Engineer: The target is the protease inhibitor Inh from Pseudomonas, and the site is a patch of helices and neighboring loops. The binder is a nanobody.

Target sequence: MKKIIAALALSSTAAMAAPAPDVITRNLQAWAPLEVTLTNGTLQIITDENRVTDQIYQAVLGTGVCGSLWMNKGSWSGVKEVKVLNRHGRQGYVFEGGEADCVELGQLKGDASSAFILERTRWN

Starting nanobody: QVQLVESGGGLVQPRGSLRLSCAASGFTLSDYVVSWYRQAPGKEREMVSTIVVDKDNTNYSDSVKGRFTISRDNAKNTVYLHMNSLKPEDTAVYYCNAFNGTKNPWGQGTQVTVSS

This is the structural model for those sequences.
């Protein structure tokens, strides 16, 4: 009879996802992501893609996430890495960088932009 | 040969309007994210608008939202920036960029000057 209740409430309070920075979530609306959360320095983006391709990843990371910094000033505190994942939250890529890396990326042109991103990328 | 060419810049009075064009040749914009940037003298380059071309989804900086509209014409392989209610603060060189994760072409820029 007591199985009902307790398990539910406790699991949701342990490691709370913070709201992602507003400037990031507003800019990401152009990709219509299923979820955007910030947990322990990891910005996680769940896309509505069956598979996140290299092209999707770099566009979302570069123009979506970093682009929010290039568009508007705002608080980016707490973002240390960015995960761009498929609709199931399993397959995708991780950018091992935050605000300072996005500032540097914004000064690059041509193929240097892709090289910069990929040098800081791991598979999920 | 992959190129982006901006056009439509010029001198305009405050509260005036301009339409910038970003025409692509040598590739098709539909697989790209196209962005308009601007840079005024002595300032950092800033992104003012973006369009995810195949989804027709757009975003704008707070400084231009409500005044600028980005749009596409896939038949002409062109993205536009419609600029209304122009202010002296909008004076800058405007650049378009297309990005698809492997290619990152930039235009040469078009000057927009809003007289005070």
């Amino acid at each position: 009879m007591k199985k009902i209740i307790a398990a539910l409430a406790l699991s949701s309070t342990a490691a709370m996802a913070a709201p992602a920075p507003d400037v990031i979530t507003r800019n990401l609306q152009a990709w219509a992501p299923l979820e955007v959360t910030l947990t322990n320095g990891t910005l996680q983006i769940i896309t509505d893609e069956n598979r996140v391709t290299d092209q999707i990843y770099q566009a979302v990371l570069g123009t979506g996430v970093c682009g929010s910094l290039w568009m508007n000033k705002g608080s980016w505190s707490g973002v240390k890495e960015v995960k761009v994942l498929n609709r199931h939250g399993r397959q995708g890529y991780v950018f091992e960088g935050g605000e300072a890396d996005c500032v540097e990326l914004g000064q690059l042109k041509g193929d240097a932009s892709s090289a910069f991103i990929l040098e800081r990328t791991r598979w999920n | 040969q992959v190129q982006l060419v901006e056009s439509g810049g010029g001198l305009v009075q405050p509260r005036g309007s301009l339409r910038l064009s970003c025409a692509a040749s040598g590739f098709t914009l539909s697989d790209y994210v196209v962005s308009w940037y601007r840079q005024a003298p002595g300032k950092e380059r800033e992104m003012v608008s973006t369009i995810v071309v195949d989804k027709d989804n757009t975003n704008y900086s707070d400084s231009v939202k409500g005044r600028f509209t980005i749009s596409r014409d896939n038949a002409k392989n062109t993205v536009y920036l419609h600029m209304n209610s122009l202010k002296p603060e909008d004076t800058a060189v405007y650049y378009c960029n297309a990005f698809n994760g492997t290619k990152n072409p930039w235009g040469q820029g078009t000057q927009v000057t809003v007289s005070s």

Analyst: All the structures here are modeled, and every effect on binding is a prediction, not a measurement. Numbering runs sequentially along each chain, without an antibody scheme. Each step is compared with the parent, the best design so far.

Engineer: We begin with F99->S and N104->L in CDR3. F99 rests against target Q58 and A59, while N104 hydrogen-bonds to target S113 and the G110 backbone. What happens?

Analyst: Computed binding goes down sharply, and the start remains the parent. No reliable pose emerges. Losing both an aromatic surface and a polar anchor could explain that, but this step cannot separate them.

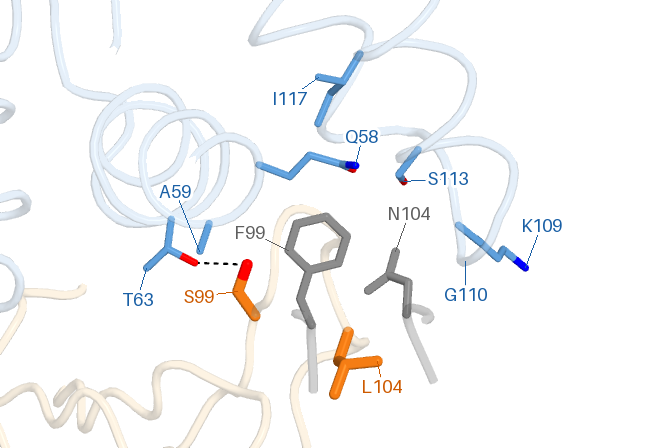
F99->S and N104->L near target Q58, A59, G110 and S113, with old side chains in gray, new ones in orange and target residues in blue. In every panel, a dashed line is a polar contact in that particular model; the description keeps to bonds found in a majority of the models.

Engineer: What about V33->F in CDR1, where valine contacts target W31 and T63?

Analyst: The swap is expected to hurt and is dropped. Phenylalanine keeps target W31 but trades T63 for A59. Binder N100 gains a backbone hydrogen bond to target Q55, while binder N104 loses its bond to target G110. The ring may be nudging CDR3 aside.

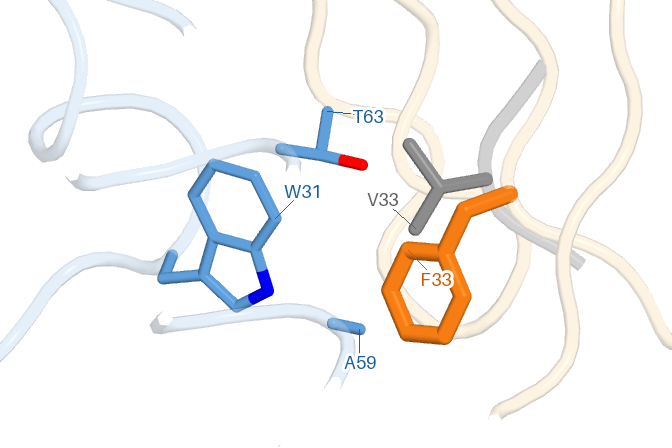
V33->F beside target W31, A59 and T63.

Engineer: K55 in CDR2 only grazes target A30 and E49. How does K55->T fare?

Analyst: Predicted affinity decreases greatly, so lysine stays. The variant cannot be placed on the target with confidence, and lysine's sparse contacts don't explain why.

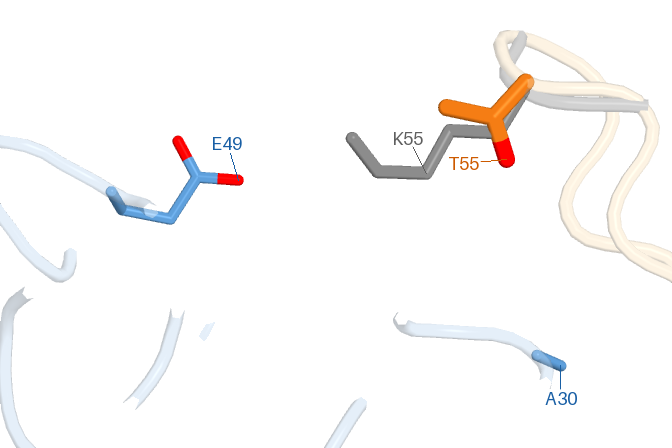
K55->T laid onto the parent's pose, near target A30 and E49.

Engineer: G101 in CDR3 hydrogen-bonds through its backbone to target Q58 and S114. What does G101->L do?

Analyst: It is expected to reduce affinity and is not kept. The pose becomes uncertain. Glycine takes little room and allows unusual backbone angles, and the loop may need either property here.

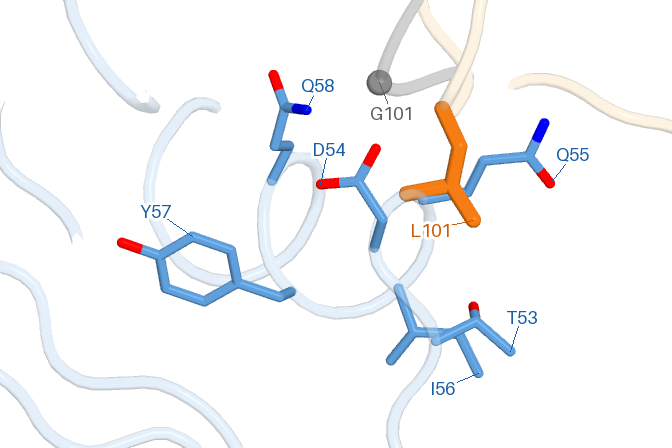
G101->L overlaid on the parent's pose, with target D54, Q55 and Q58.

Engineer: And N57->V in CDR2? The asparagine lies against target A30 and hydrogen-bonds to its backbone.

Analyst: That is predicted to be harmless, but brings no gain, so the parent stands. Valine still contacts target A30, without the hydrogen bond. Binder D62 also loses its salt bridge to target R26, and binder G101 its bond to target S114. These polar links may contribute little overall.

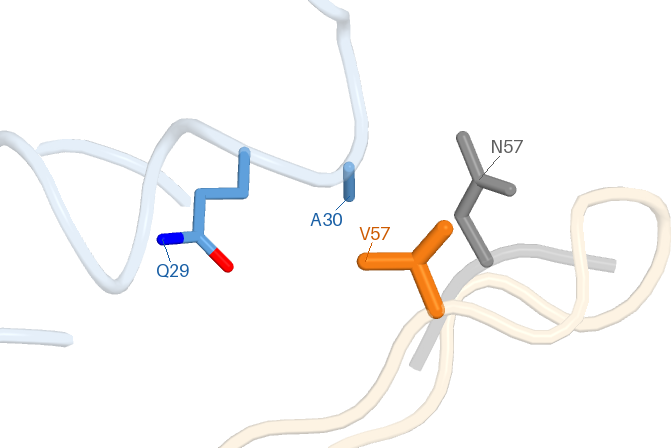
N57->V next to target Q29 and A30.

Engineer: Suppose N104->L comes alone, replacing the amide that bonds to target G110 and S113.

Analyst: Computed binding goes down, and asparagine is retained. Leucine only brushes those residues, and its side chain cannot hydrogen-bond, which probably accounts for the loss. The drop was larger with F99->S included, suggesting that serine added harm there.

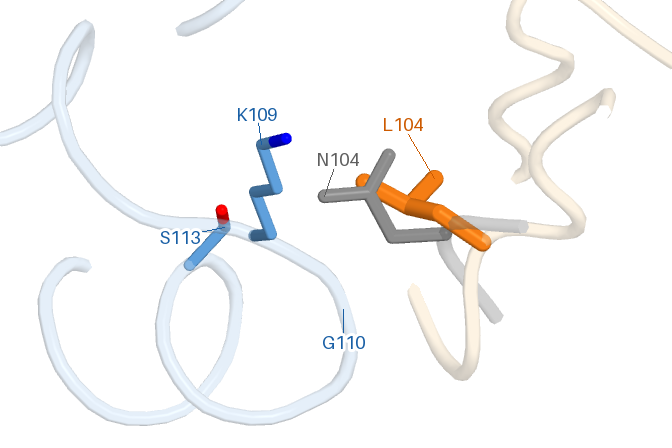
N104->L with target K109, G110 and S113.

Engineer: T50 in CDR2 sits against target M71. What follows from T50->M?

Analyst: Predicted affinity increases greatly, and this becomes the parent. Methionine keeps target M71 and also reaches W31, though binder M47 loses contact with target G67. A long, flexible, nonpolar side chain likely fills hydrophobic space that threonine leaves open.

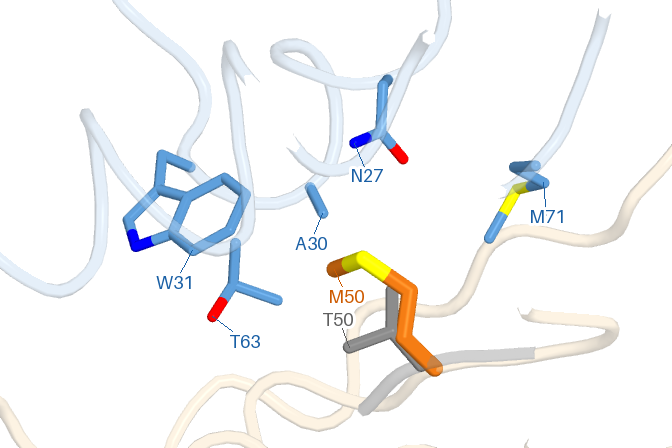
T50->M among target W31, T63 and M71.

Engineer: Now take M50->T with F99->A. M50 spans target W31 and M71, and F99 covers target Q58 and A59.

Analyst: The pair is predicted to be very harmful and is discarded. T50 contacts only target M71, and A99 scarcely reaches target T63. Binder R45 gains contacts with target L108 and K109, while binder N104 loses its bond to target S113. Giving up methionine plausibly costs a lot, but alanine's share is unknown.

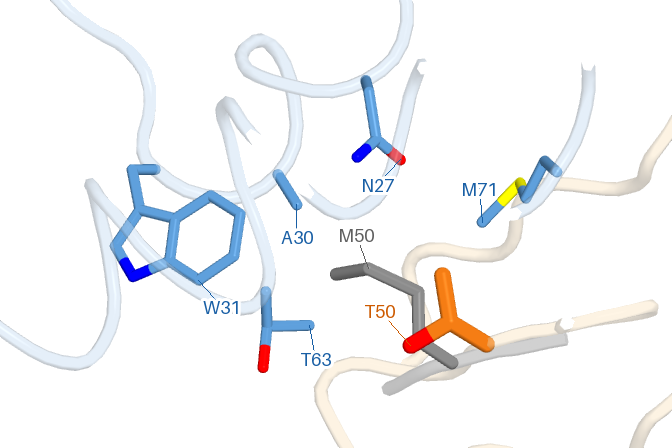
M50->T, one swap of the pair, near target W31, T63 and M71.

Engineer: V52 in CDR2 touches target A30 and W31. What comes of V52->I?

Analyst: Computed binding goes up, so I52 joins M50 in the parent. Isoleucine touches the same residues, and binder V33 no longer contacts target W31. The extra carbon may fit this nonpolar patch more snugly.

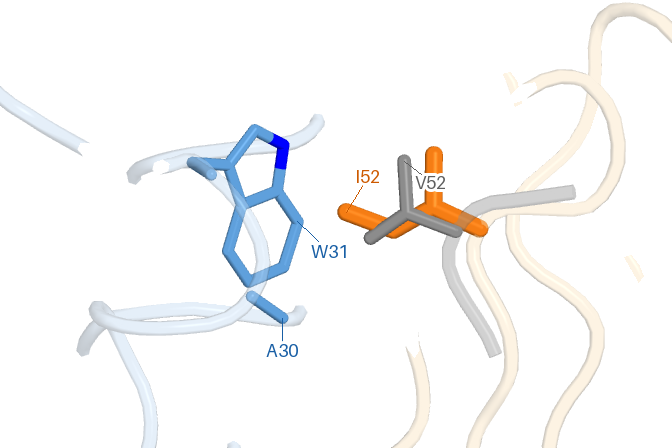
V52->I against target A30 and W31.

Engineer: How about V33->F with F99->Q? In this parent, V33 contacts target T63, and F99 contacts target Q58, A59 and T63.

Analyst: Together they are expected to hurt badly, and the parent is unchanged. F33 meets target W31 and A59, and Q99 hydrogen-bonds to target T63. Binder R45 and M50 gain contacts, but binder G101 loses its bonds to target Q58 and S114. V33->F was unfavorable alone, so the ring may again be displacing CDR3, though neither swap is isolated here.

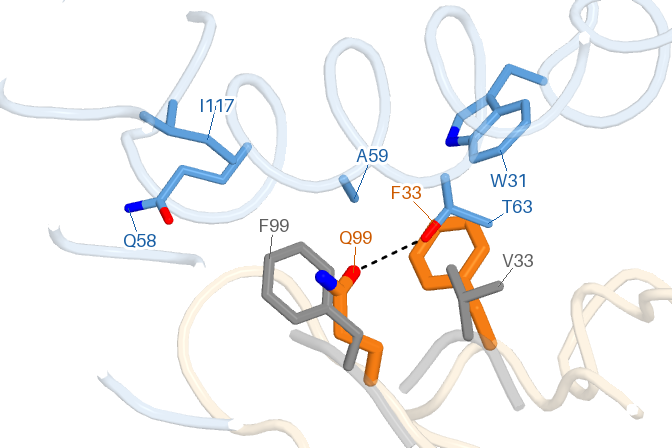
V33->F and F99->Q with target W31, Q58, A59 and T63.

Engineer: Then consider N57->T with F99->Q. N57 bonds to the backbone of target A30, and F99 lies across target Q58, A59 and T63.

Analyst: This pair is expected to enhance affinity, and both swaps enter the parent. T57 preserves the hydrogen bond and the packing at target A30, while Q99 only skims phenylalanine's former partners. Binder R45 gains a bond to the target L108 backbone and contact with K109, and binder M47 regains target G67. The nanobody may be seated better overall, but neither swap can take the credit alone.

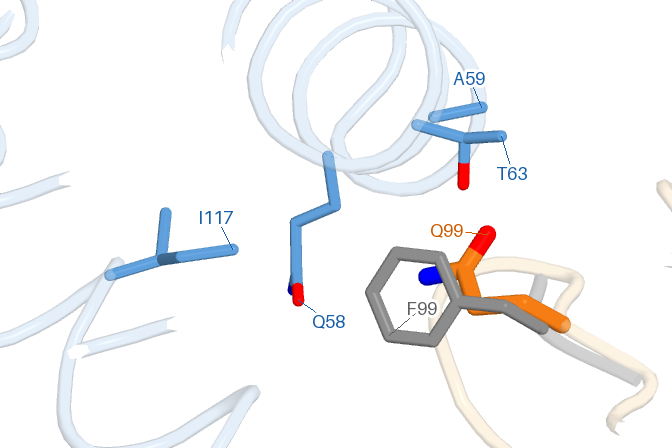
F99->Q, one swap of the pair, beside target Q58, A59 and T63.

Engineer: M50 now touches target W31, T63 and M71. What is the effect of M50->N?

Analyst: Predicted affinity decreases steeply, so methionine stays. Asparagine makes only glancing contact with target N27 and M71, and binder G101 loses its bond to target Q58. Like threonine, it seems too short and polar for this hydrophobic space.

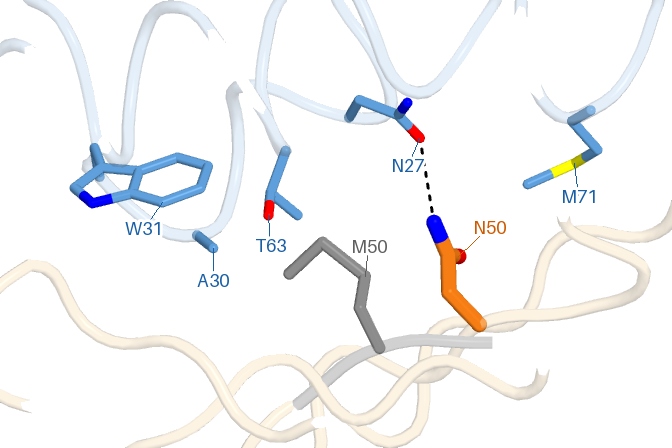
M50->N near target N27, W31, T63 and M71.

Engineer: In CDR3, G101 has a backbone bond to target Q58, and T102 lightly touches target Q55. What about G101->A with T102->I?

Analyst: The combination is predicted to be harmful and is set aside. A101 contacts target D54 and Q55 but loses the Q58 bond. I102 just brushes target D111, and binder Q99 gains a bond to target T63. Even a methyl at 101 may shift the loop, although isoleucine could also contribute.

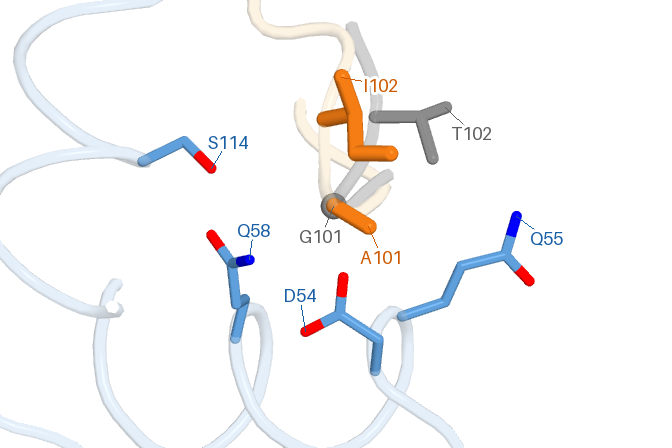
G101->A and T102->I with target D54, Q55, Q58 and S114.

Engineer: How do I52->L and N104->S do together? I52 rests on target A30 and W31, and N104 on target G110.

Analyst: Computed binding goes down a long way, and neither is kept. Leucine has the same partners as isoleucine, while serine hardly reaches target G110. Binder T57 loses its bond to target A30, and binder M47 and N59 lose packing against target G67 and N27, respectively. Leucine's different branching may disturb CDR2, or serine may be too short, or both.

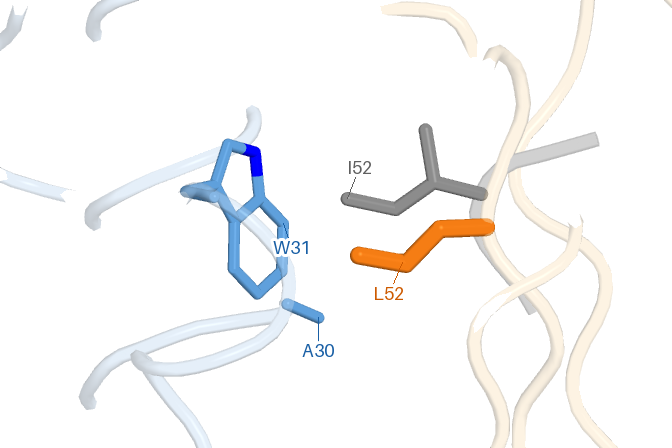
I52->L, one swap of the pair, beside target A30 and W31.

Engineer: What does G101->E do, at the glycine whose backbone bonds to target Q58?

Analyst: It is expected to reduce affinity greatly, so the parent holds. Glutamate lies against target Q55 and binder Q99 gains contact with target A59, but the Q58 bond disappears. As with alanine, a side chain seems to pull the backbone away from its partner.

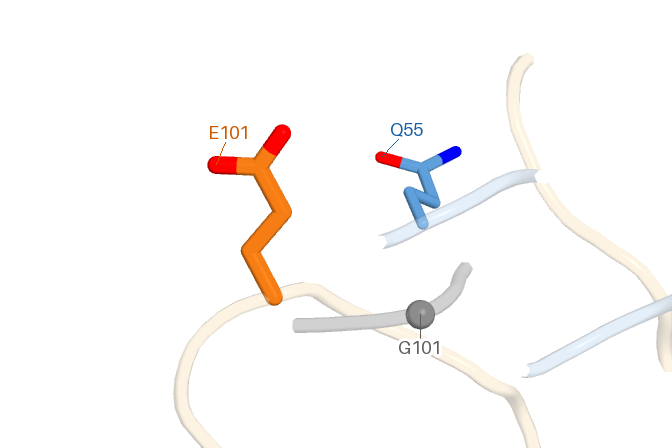
G101->E near target Q55, with the parent laid onto the new pose.

Engineer: And G101->L on this parent, starting from that same bond to target Q58?

Analyst: Predicted affinity decreases sharply, and glycine stays. There is no dependable pose to inspect. Small, charged and bulky replacements have all appeared in losing variants, which points to limited room or a need for glycine's backbone freedom.

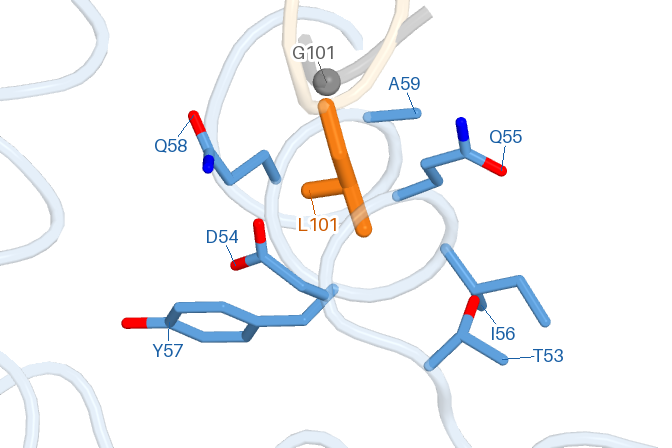
G101->L superimposed on the parent's pose, with target D54, Q55, Q58 and A59.

Engineer: Which design comes out best overall?

Analyst: The one carrying T50->M, V52->I, N57->T and F99->Q. Its predicted affinity is far above the start's, and its interface is modeled with confidence.

Final nanobody: QVQLVESGGGLVQPRGSLRLSCAASGFTLSDYVVSWYRQAPGKEREMVSMIIVDKDTTNYSDSVKGRFTISRDNAKNTVYLHMNSLKPEDTAVYYCNAQNGTKNPWGQGTQVTVSS

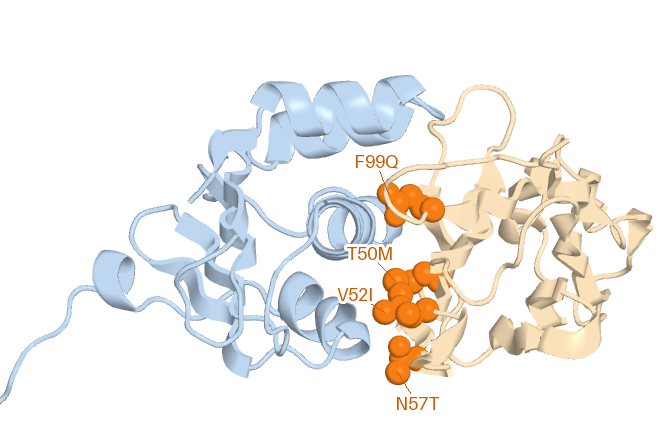
The whole final complex, with the target in pale blue, the binder in pale orange and side chains that differ from the start as orange spheres.

Engineer: So what does this target want from a binder?

Analyst: The predictions favor well-fitted nonpolar side chains in CDR2: methionine at 50 against target W31, T63 and M71, and isoleucine at 52 against target A30 and W31. Position 57 is more tolerant. Threonine there, paired with glutamine at 99, is predicted to be helpful, so 99 need not be aromatic. In CDR3, the predictions favor glycine at 101 for its backbone bond to target Q58, and asparagine at 104 beside target G110.

The modeled interface also draws on the framework, although no swap tests it. Binder Y37 and M47 contact target W70, binder R45 bonds to the backbone of target G106 and L108, and binder E44 and D62 form salt bridges with target K73 and R26, respectively.

On the binder, the predictions argue against short polar residues at 50, phenylalanine at 33, leucine at 104 and replacing G101. They also disfavor threonine in place of K55, even though that lysine makes little contact with the target.